The target is quinol monooxygenase YgiN from Actinomycetes.

Target sequence: MVTLGILIRFEAKPDKVAEVESMLRRALQQVRGDASTVAWHALRIGPSSFAVFDAFEDEAGRQAHWDTYSKPLEAAAPDLFAAPPTVDFVDILGAKLPGA

Starting nanobody sequence: DVQLVESGGGLVQAGGSLRLSCAASGFIPNVLGEYWGRQAPGKGREWVSGIFISSGTLAYASSVKGRFTISRDNAKNTLYLQMNNLKPEDTALYYCAKQLIRYASDPDRGDREYWGQGTQVTVSS

The two are predicted to dock like this:
């Protein structure tokens, strides 16, 4: 049962859209091995606009995920993003997951 | 209360240099990063340079890379922007900001970012 999430939004530089997509594909490979990250979604929401939404059962899982993945995100930002990313630690009011 | 106060702006001829300062009064938790933005007359805000607090990673807009240097003095809680080889197109109101990680469960009314009032930089040809 997921109760907590992270919502990250960012705008790629116009000439870096493909590189942002590659970064997100690499992040997915790392996340596949992370059992405390219950759900992870990389989203394209406009031509150069992206989001990531992650879901966790508790604060310990959310914080462990952030401690692990914030470093690669920050390292990528100078070259790839048009502006600083936004990061929201959210409450999940309800979720329908596979097998419900 | 938290205040960000910029200083160091002024009138300078093209090719000159200025150093901007942003002093913070008060504690701000959950800072993701600190940055300088600018706004030229009749234009939207533009991100100029930033520092991510956890990693220390520095970022620069392509228009200023190689000319501007961002730095911090942790003891003084002050952010700096050294601007060299200034051009007329650098003319703008420059402000510093702190970007936060925002928590939905936080009852406080803080915005995700804190902004200073800005300091004017005018570059004449």
């Amino acid at each position: 049962m997921v109760t907590l999430g992270i919502l990250i939004r960012f705008e790629a530089k116009p000439d870096k859209v493909a590189e942002v997509e590659s970064m997100l594909r690499r992040a997915l490979q790392q996340v596949r091995g992370d059992a405390s990250t219950v759900a992870w979604h990389a989203l394209r929401i406009g031509p150069s606009s992206f989001a990531v939404f992650d879901a966790f059962e508790d604060e310990a899982g959310r914080q462990a995920h952030w401690d692990t993945y914030s470093k690669p995100l920050e390292a990528a930002a100078p070259d790839l993003f048009a502006a600083p990313p936004t990061v929201d630690f959210v409450d999940i009011l309800g979720a329908k997951l596979p097998g419900a | 209360d938290v205040q960000l106060v910029e200083s160091g702006g002024g009138l300078v001829q093209a090719g000159g240099s200025l150093r901007l300062s942003c002093a913070a009064s008060g504690f701000i938790p959950n800072v993701l990063g600190e940055y300088w933005g600018r706004q030229a007359p009749g234009k939207g805000r533009e991100w100029v340079s930033g520092i991510f607090i956890s990693s220390g990673t520095l970022a620069y807009a392509s228009s200023v890379k190689g000319r501007f240097t961002i730095s911090r003095d942790n003891a003084k809680n002050t952010l700096y922007l050294q601007m060299n080889n200034l051009k007329p197109e650098d003319t703008a109101l420059y402000y510093c900001a702190k970007q936060l990680i925002r928590y939905a469960s936080d009852p406080d009314r803080g915005d995700r970012e804190y902004w200073g009032q800005g300091t004017q930089v005018t570059v004449s040809s």

All structures and binding effects described here are computed predictions rather than measurements.

## Variant 1

Problem: Consider L32->F in the binder's CDR1, where leucine rests against target W66. Does it raise, lower, or preserve predicted binding?

Solution: Raises it, and this becomes the template. F32 keeps W66 and adds target E74, P85 and V87, so the larger ring probably fills a mostly nonpolar space between helix and strand.

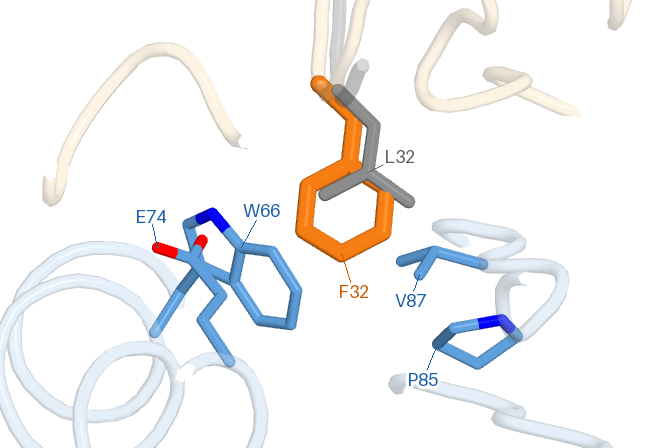
L32->F, with the old side chain gray, the new one orange, and target W66, E74, P85 and V87 blue. Throughout, dashed lines are the polar contacts of just the one model drawn; some don't hold up in repeat predictions, and the text doesn't count them.

## Variant 2

Problem: In CDR2, F52 touches target E74, A77 and P85. Evaluate F52->K: better binder, worse binder, or equivalent?

Solution: A far worse binder, as modelled. K52 hydrogen-bonds to target S70, but the pose shifts, and binder S55 and Q99 lose hydrogen bonds. A flexible, charged chain apparently cannot replace the ring's packing.

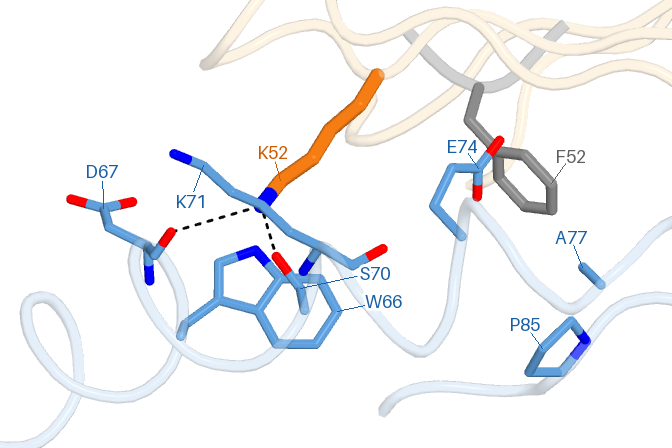
F52->K with target W66, D67, S70, K71, E74, A77 and P85.

## Variant 3

Problem: Binder F52 meets target E74, A77 and P85, while R102 in CDR3 forms backbone hydrogen bonds with target V87 and F89 and a salt bridge with D88. Is F52->N + R102->K a gain or a loss for predicted binding?

Solution: Seemingly a loss. N52 hydrogen-bonds to E74 but gives up A77 and P85, and K102 retains only the backbone bonds. Either substitution could be responsible.

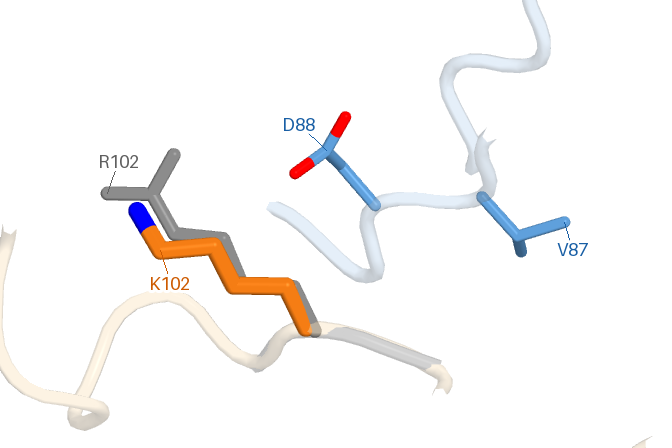
R102->K with target V87 and D88.

## Variant 4

Problem: G33 in CDR1 has no consistent target contact. Rate G33->V as positive, negative, or null for predicted affinity.

Solution: Positive, most likely, and V33 joins F32 in the template. Valine reaches target P84, while binder T57 gains a hydrogen bond to target E74. Covering the nonpolar proline ring plausibly helps, as may a stiffer loop.

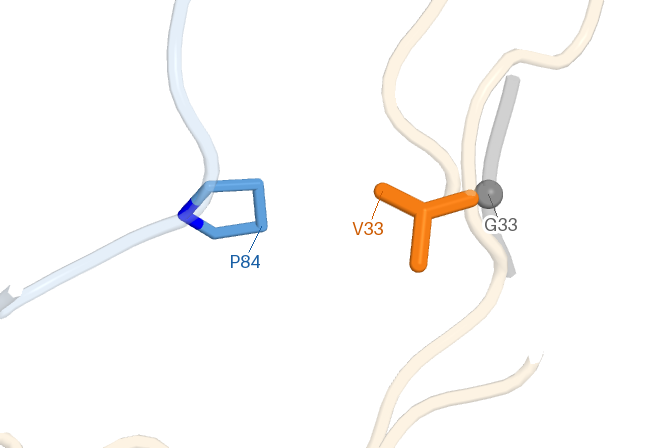
G33->V with target P84.

## Variant 5

Problem: A104 in CDR3 bonds to the backbone of target F89 and touches V90. Predict the consequence of A104->D for target engagement.

Solution: Weaker engagement is expected. D104 keeps both contacts but brings its negative charge close to target D88, which probably repels it.

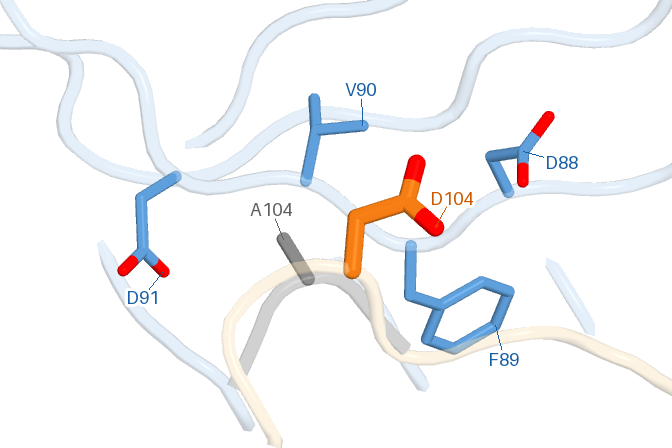
A104->D with target D88, F89, V90 and D91.

## Variant 6

Problem: Consider T57->I in CDR2, where threonine hydrogen-bonds to target E74 and touches A75. Does it raise, lower, or preserve predicted binding?

Solution: Preserves it, and the template keeps T57. Isoleucine lies against target K71 and A75, perhaps offsetting the lost hydrogen bond with nonpolar contact.

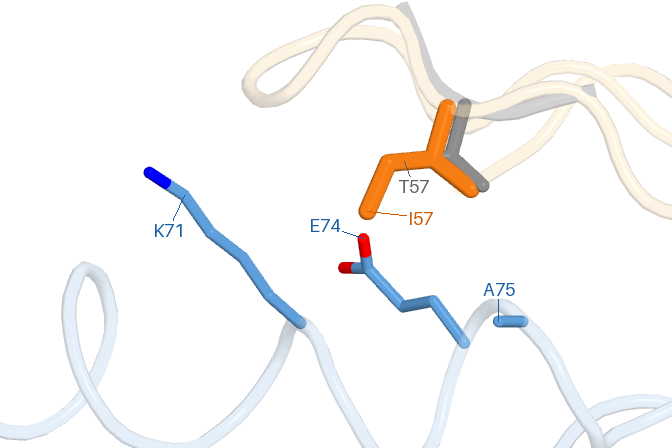
T57->I with target K71, E74 and A75.

## Variant 7

Problem: In the template, binder F32 contacts target W66 and V87, and binder F52 contacts target E74. Evaluate F32->I + F52->H: better, worse, or equivalent?

Solution: A far worse binder, by prediction. I32 keeps V87 but loses W66, while H52 touches target E74 and P78. Removing both phenyl rings probably weakens hydrophobic packing, though their effects cannot be separated.

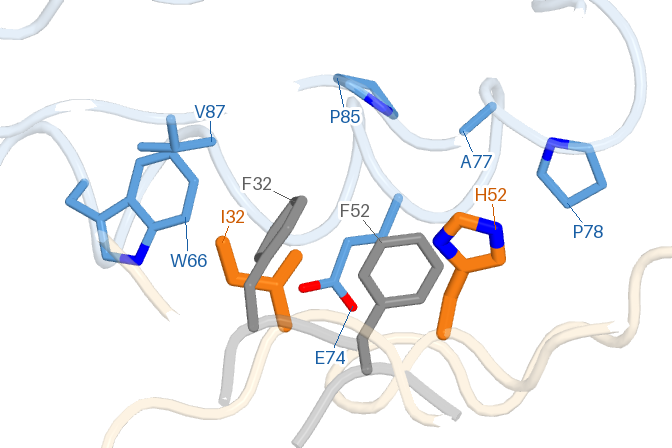
F32->I + F52->H with target W66, E74, A77, P78, P85 and V87.

## Variant 8

Problem: I101 in CDR3 sits among target W66, V87 and F89. In your view, is I101->W a gain or a loss?

Solution: Seemingly a loss for predicted binding. Tryptophan keeps W66 and F89 but loses V87, suggesting that its broad ring fits this hydrophobic site poorly.

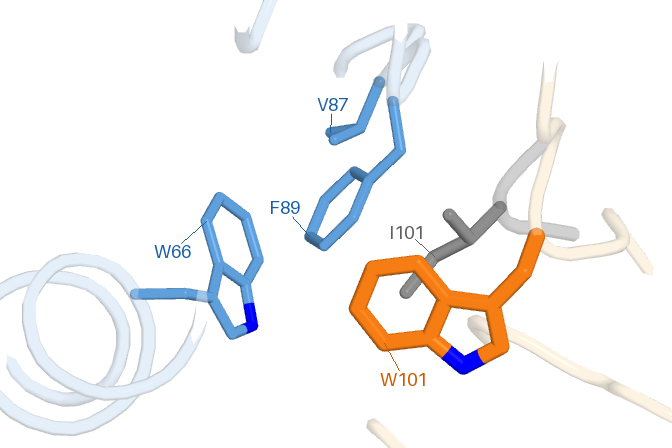
I101->W with target W66, V87 and F89.

## Variant 9

Problem: Y35 in CDR1 leans on target P84. Rate Y35->Q as positive, negative, or null for predicted affinity.

Solution: Null, most likely, so Y35 stays. Glutamine only grazes P84, but binder F52 picks up target A77 and P84, which may compensate.

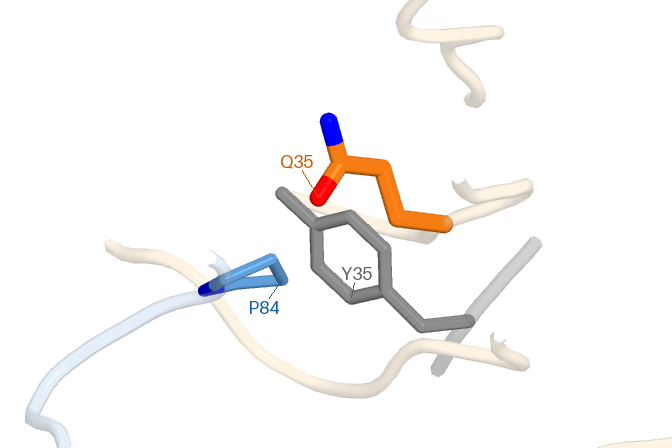
Y35->Q with target P84.

## Variant 10

Problem: Neither D111 nor R112 in the template's CDR3 holds a lasting target contact. Predict the consequence of D111->P + R112->Y for engagement.

Solution: Stronger engagement is predicted, and both substitutions enter the template. Y112 hydrogen-bonds to target R9 and D88 and lies against T86 and D88, whereas P111 makes no regular contact. Tyrosine's contacts offer a likely explanation, but proline may also help by shaping the loop.

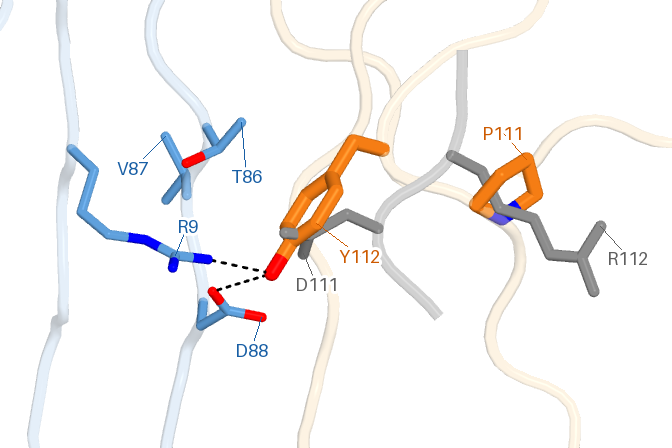
D111->P + R112->Y with target R9, T86, V87 and D88.

## Variant 11

Problem: Consider S105->R in CDR3, where serine just brushes target D91. Does it raise, lower, or preserve predicted binding?

Solution: Preserves it, and S105 stays. Arginine forms a salt bridge with D91, but the cost of shedding water and immobilizing a long side chain may cancel the benefit.

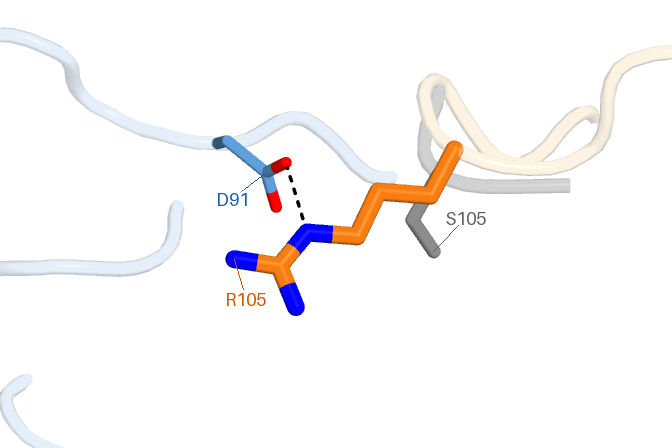
S105->R with target D91.

## Variant 12

Problem: Binder Y35 rests on target P84, and binder S105 skims target D91. Evaluate Y35->M + S105->H: better, worse, or equivalent?

Solution: A far worse binder, as computed. M35 still meets P84 and H105 still skims D91, so the contacts do not explain the drop, and neither substitution can be singled out.

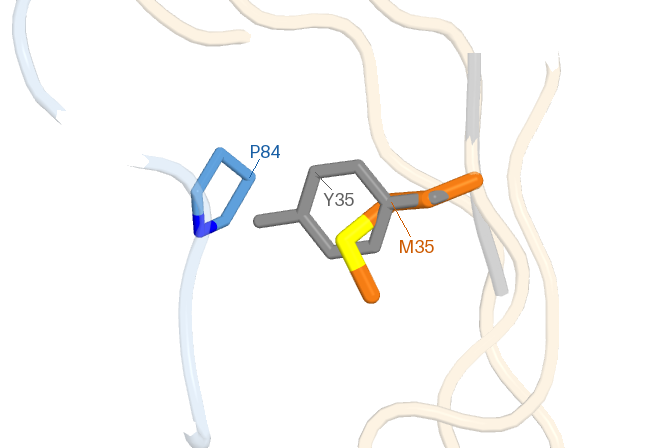
Y35->M with target P84.

## Variant 13

Problem: Binder I101 nestles against target W66, V87 and F89. Would you call I101->M a gain or a loss?

Solution: Seemingly a loss for modelled binding. Methionine touches the same residues, so contacts alone give no reason. The stiffer, branched isoleucine may simply fit more snugly.

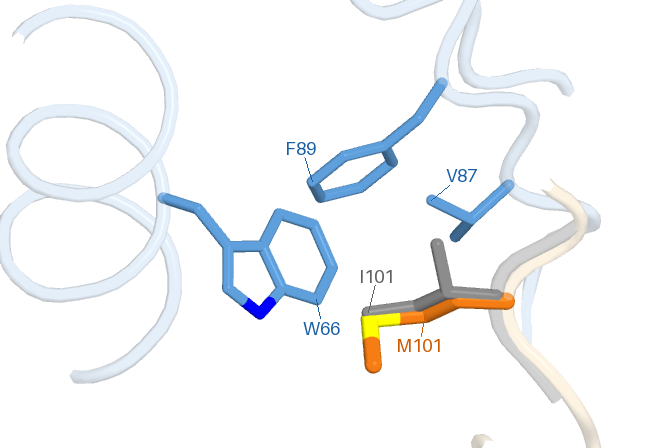
I101->M with target W66, V87 and F89.

## Variant 14

Problem: Binder Y35 contacts target P84. Rate Y35->W as positive, negative, or null for predicted affinity.

Solution: Null, most likely, leaving the template unchanged. W35 covers target A83 as well as P84, and binder framework residue W47 adds target F81 and A82. Extra contact with this loop apparently brings little.

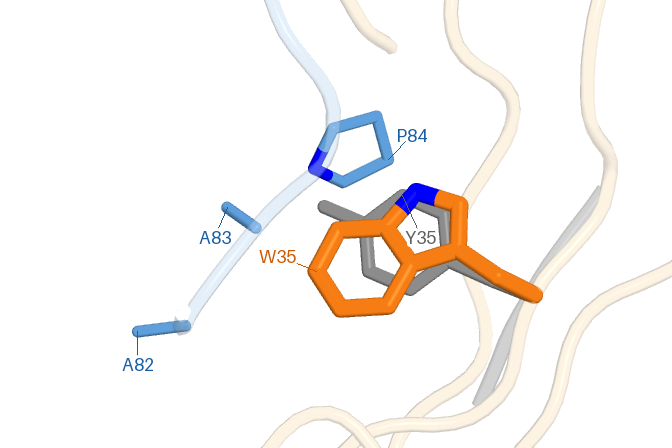
Y35->W with target A82, A83 and P84.

## Variant 15

Problem: Binder I101 touches target W66, V87 and F89, and binder R102 pairs with the backbone of the latter two. Predict the consequence of I101->A + R102->D for engagement.

Solution: Far weaker engagement is expected. A101 loses W66 and scarcely reaches V87 and F89. D102 keeps the backbone bonds but sits near the like charge of target D88. Lost packing and repulsion may both contribute.

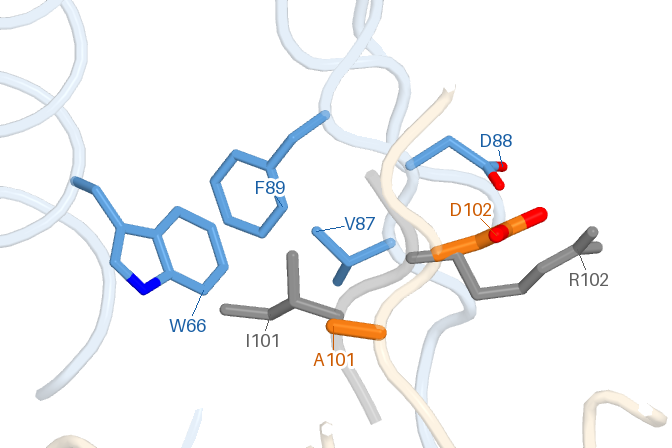
I101->A + R102->D with target W66, V87, D88 and F89.

## Variant 16

Problem: Consider T57->I again, now on the template carrying P111 and Y112. Threonine still hydrogen-bonds to target E74 and touches A75. Does the substitution raise, lower, or preserve predicted binding?

Solution: Preserves it, and T57 stays. I57 contacts target K71, E74 and A75, again suggesting an even trade of hydrogen bonding for packing.

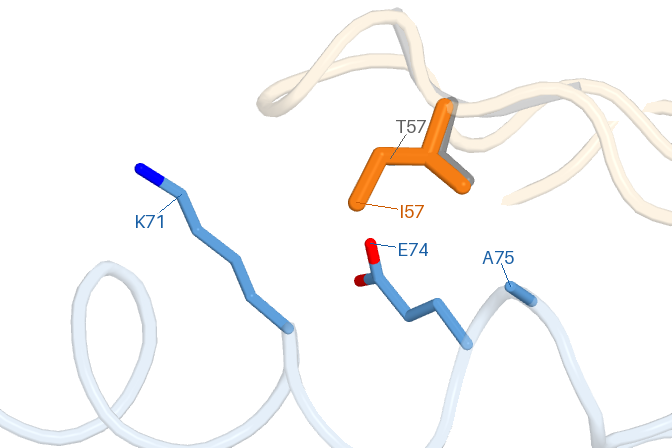
T57->I with target K71, E74 and A75.

## Variant 17

Problem: Binder F32 now touches target W66, P85 and V87, and binder F52 touches target E74. Evaluate F32->I + F52->H on this template: better, worse, or equivalent?

Solution: A far worse predicted binder. I32 loses P85, and although H52 hydrogen-bonds to target S70, binder V33 leaves target P84 and binder S55 loses its bond to E74. The W66 contact survives this time, so the pair's cost probably reflects broader disruption of packing.

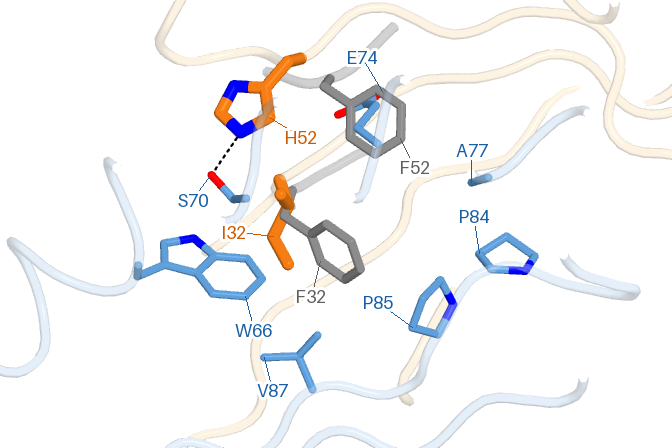
F32->I + F52->H with target W66, S70, E74, A77, P84, P85 and V87.

## What the predictions favor

The best design carries L32->F + G33->V + D111->P + R112->Y. It is predicted to bind far better than the starting nanobody, with a confidently modelled interface.

Final sequence: DVQLVESGGGLVQAGGSLRLSCAASGFIPNVFVEYWGRQAPGKGREWVSGIFISSGTLAYASSVKGRFTISRDNAKNTLYLQMNNLKPEDTALYYCAKQLIRYASDPDRGPYEYWGQGTQVTVSS

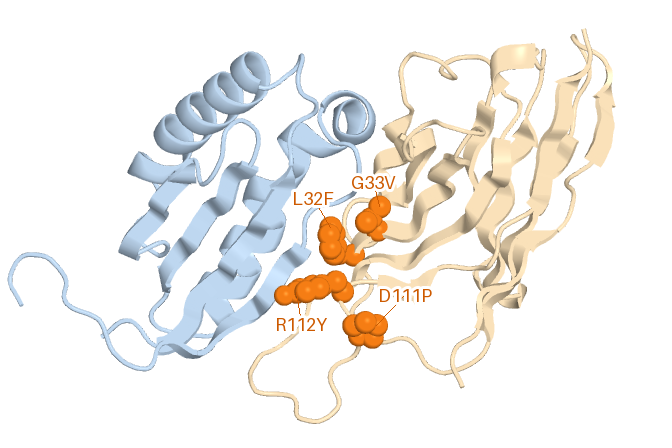
The final complex, with the target pale blue, the binder pale orange, and side chains that differ from the start as orange spheres.

The predictions favor well-fitted hydrophobic side chains against target W66, P84, P85, V87 and F89: phenylalanine at binder position 32, valine at 33, and isoleucine rather than tryptophan or methionine at 101. Beside target E74 they favor binder F52, since every variant replacing it fares worse, although only lysine is tested alone.

Along the target's strand, they favor keeping the backbone hydrogen bonds of binder R102 and A104, with P111 and Y112 together presenting a tyrosine to target R9 and D88. Binder positions 35, 57 and 105 tolerate the single substitutions tried, without gain.

The changes to avoid are acidic residues near target D88, polar replacements for binder F52, and the pairs F32->I + F52->H, I101->A + R102->D and Y35->M + S105->H.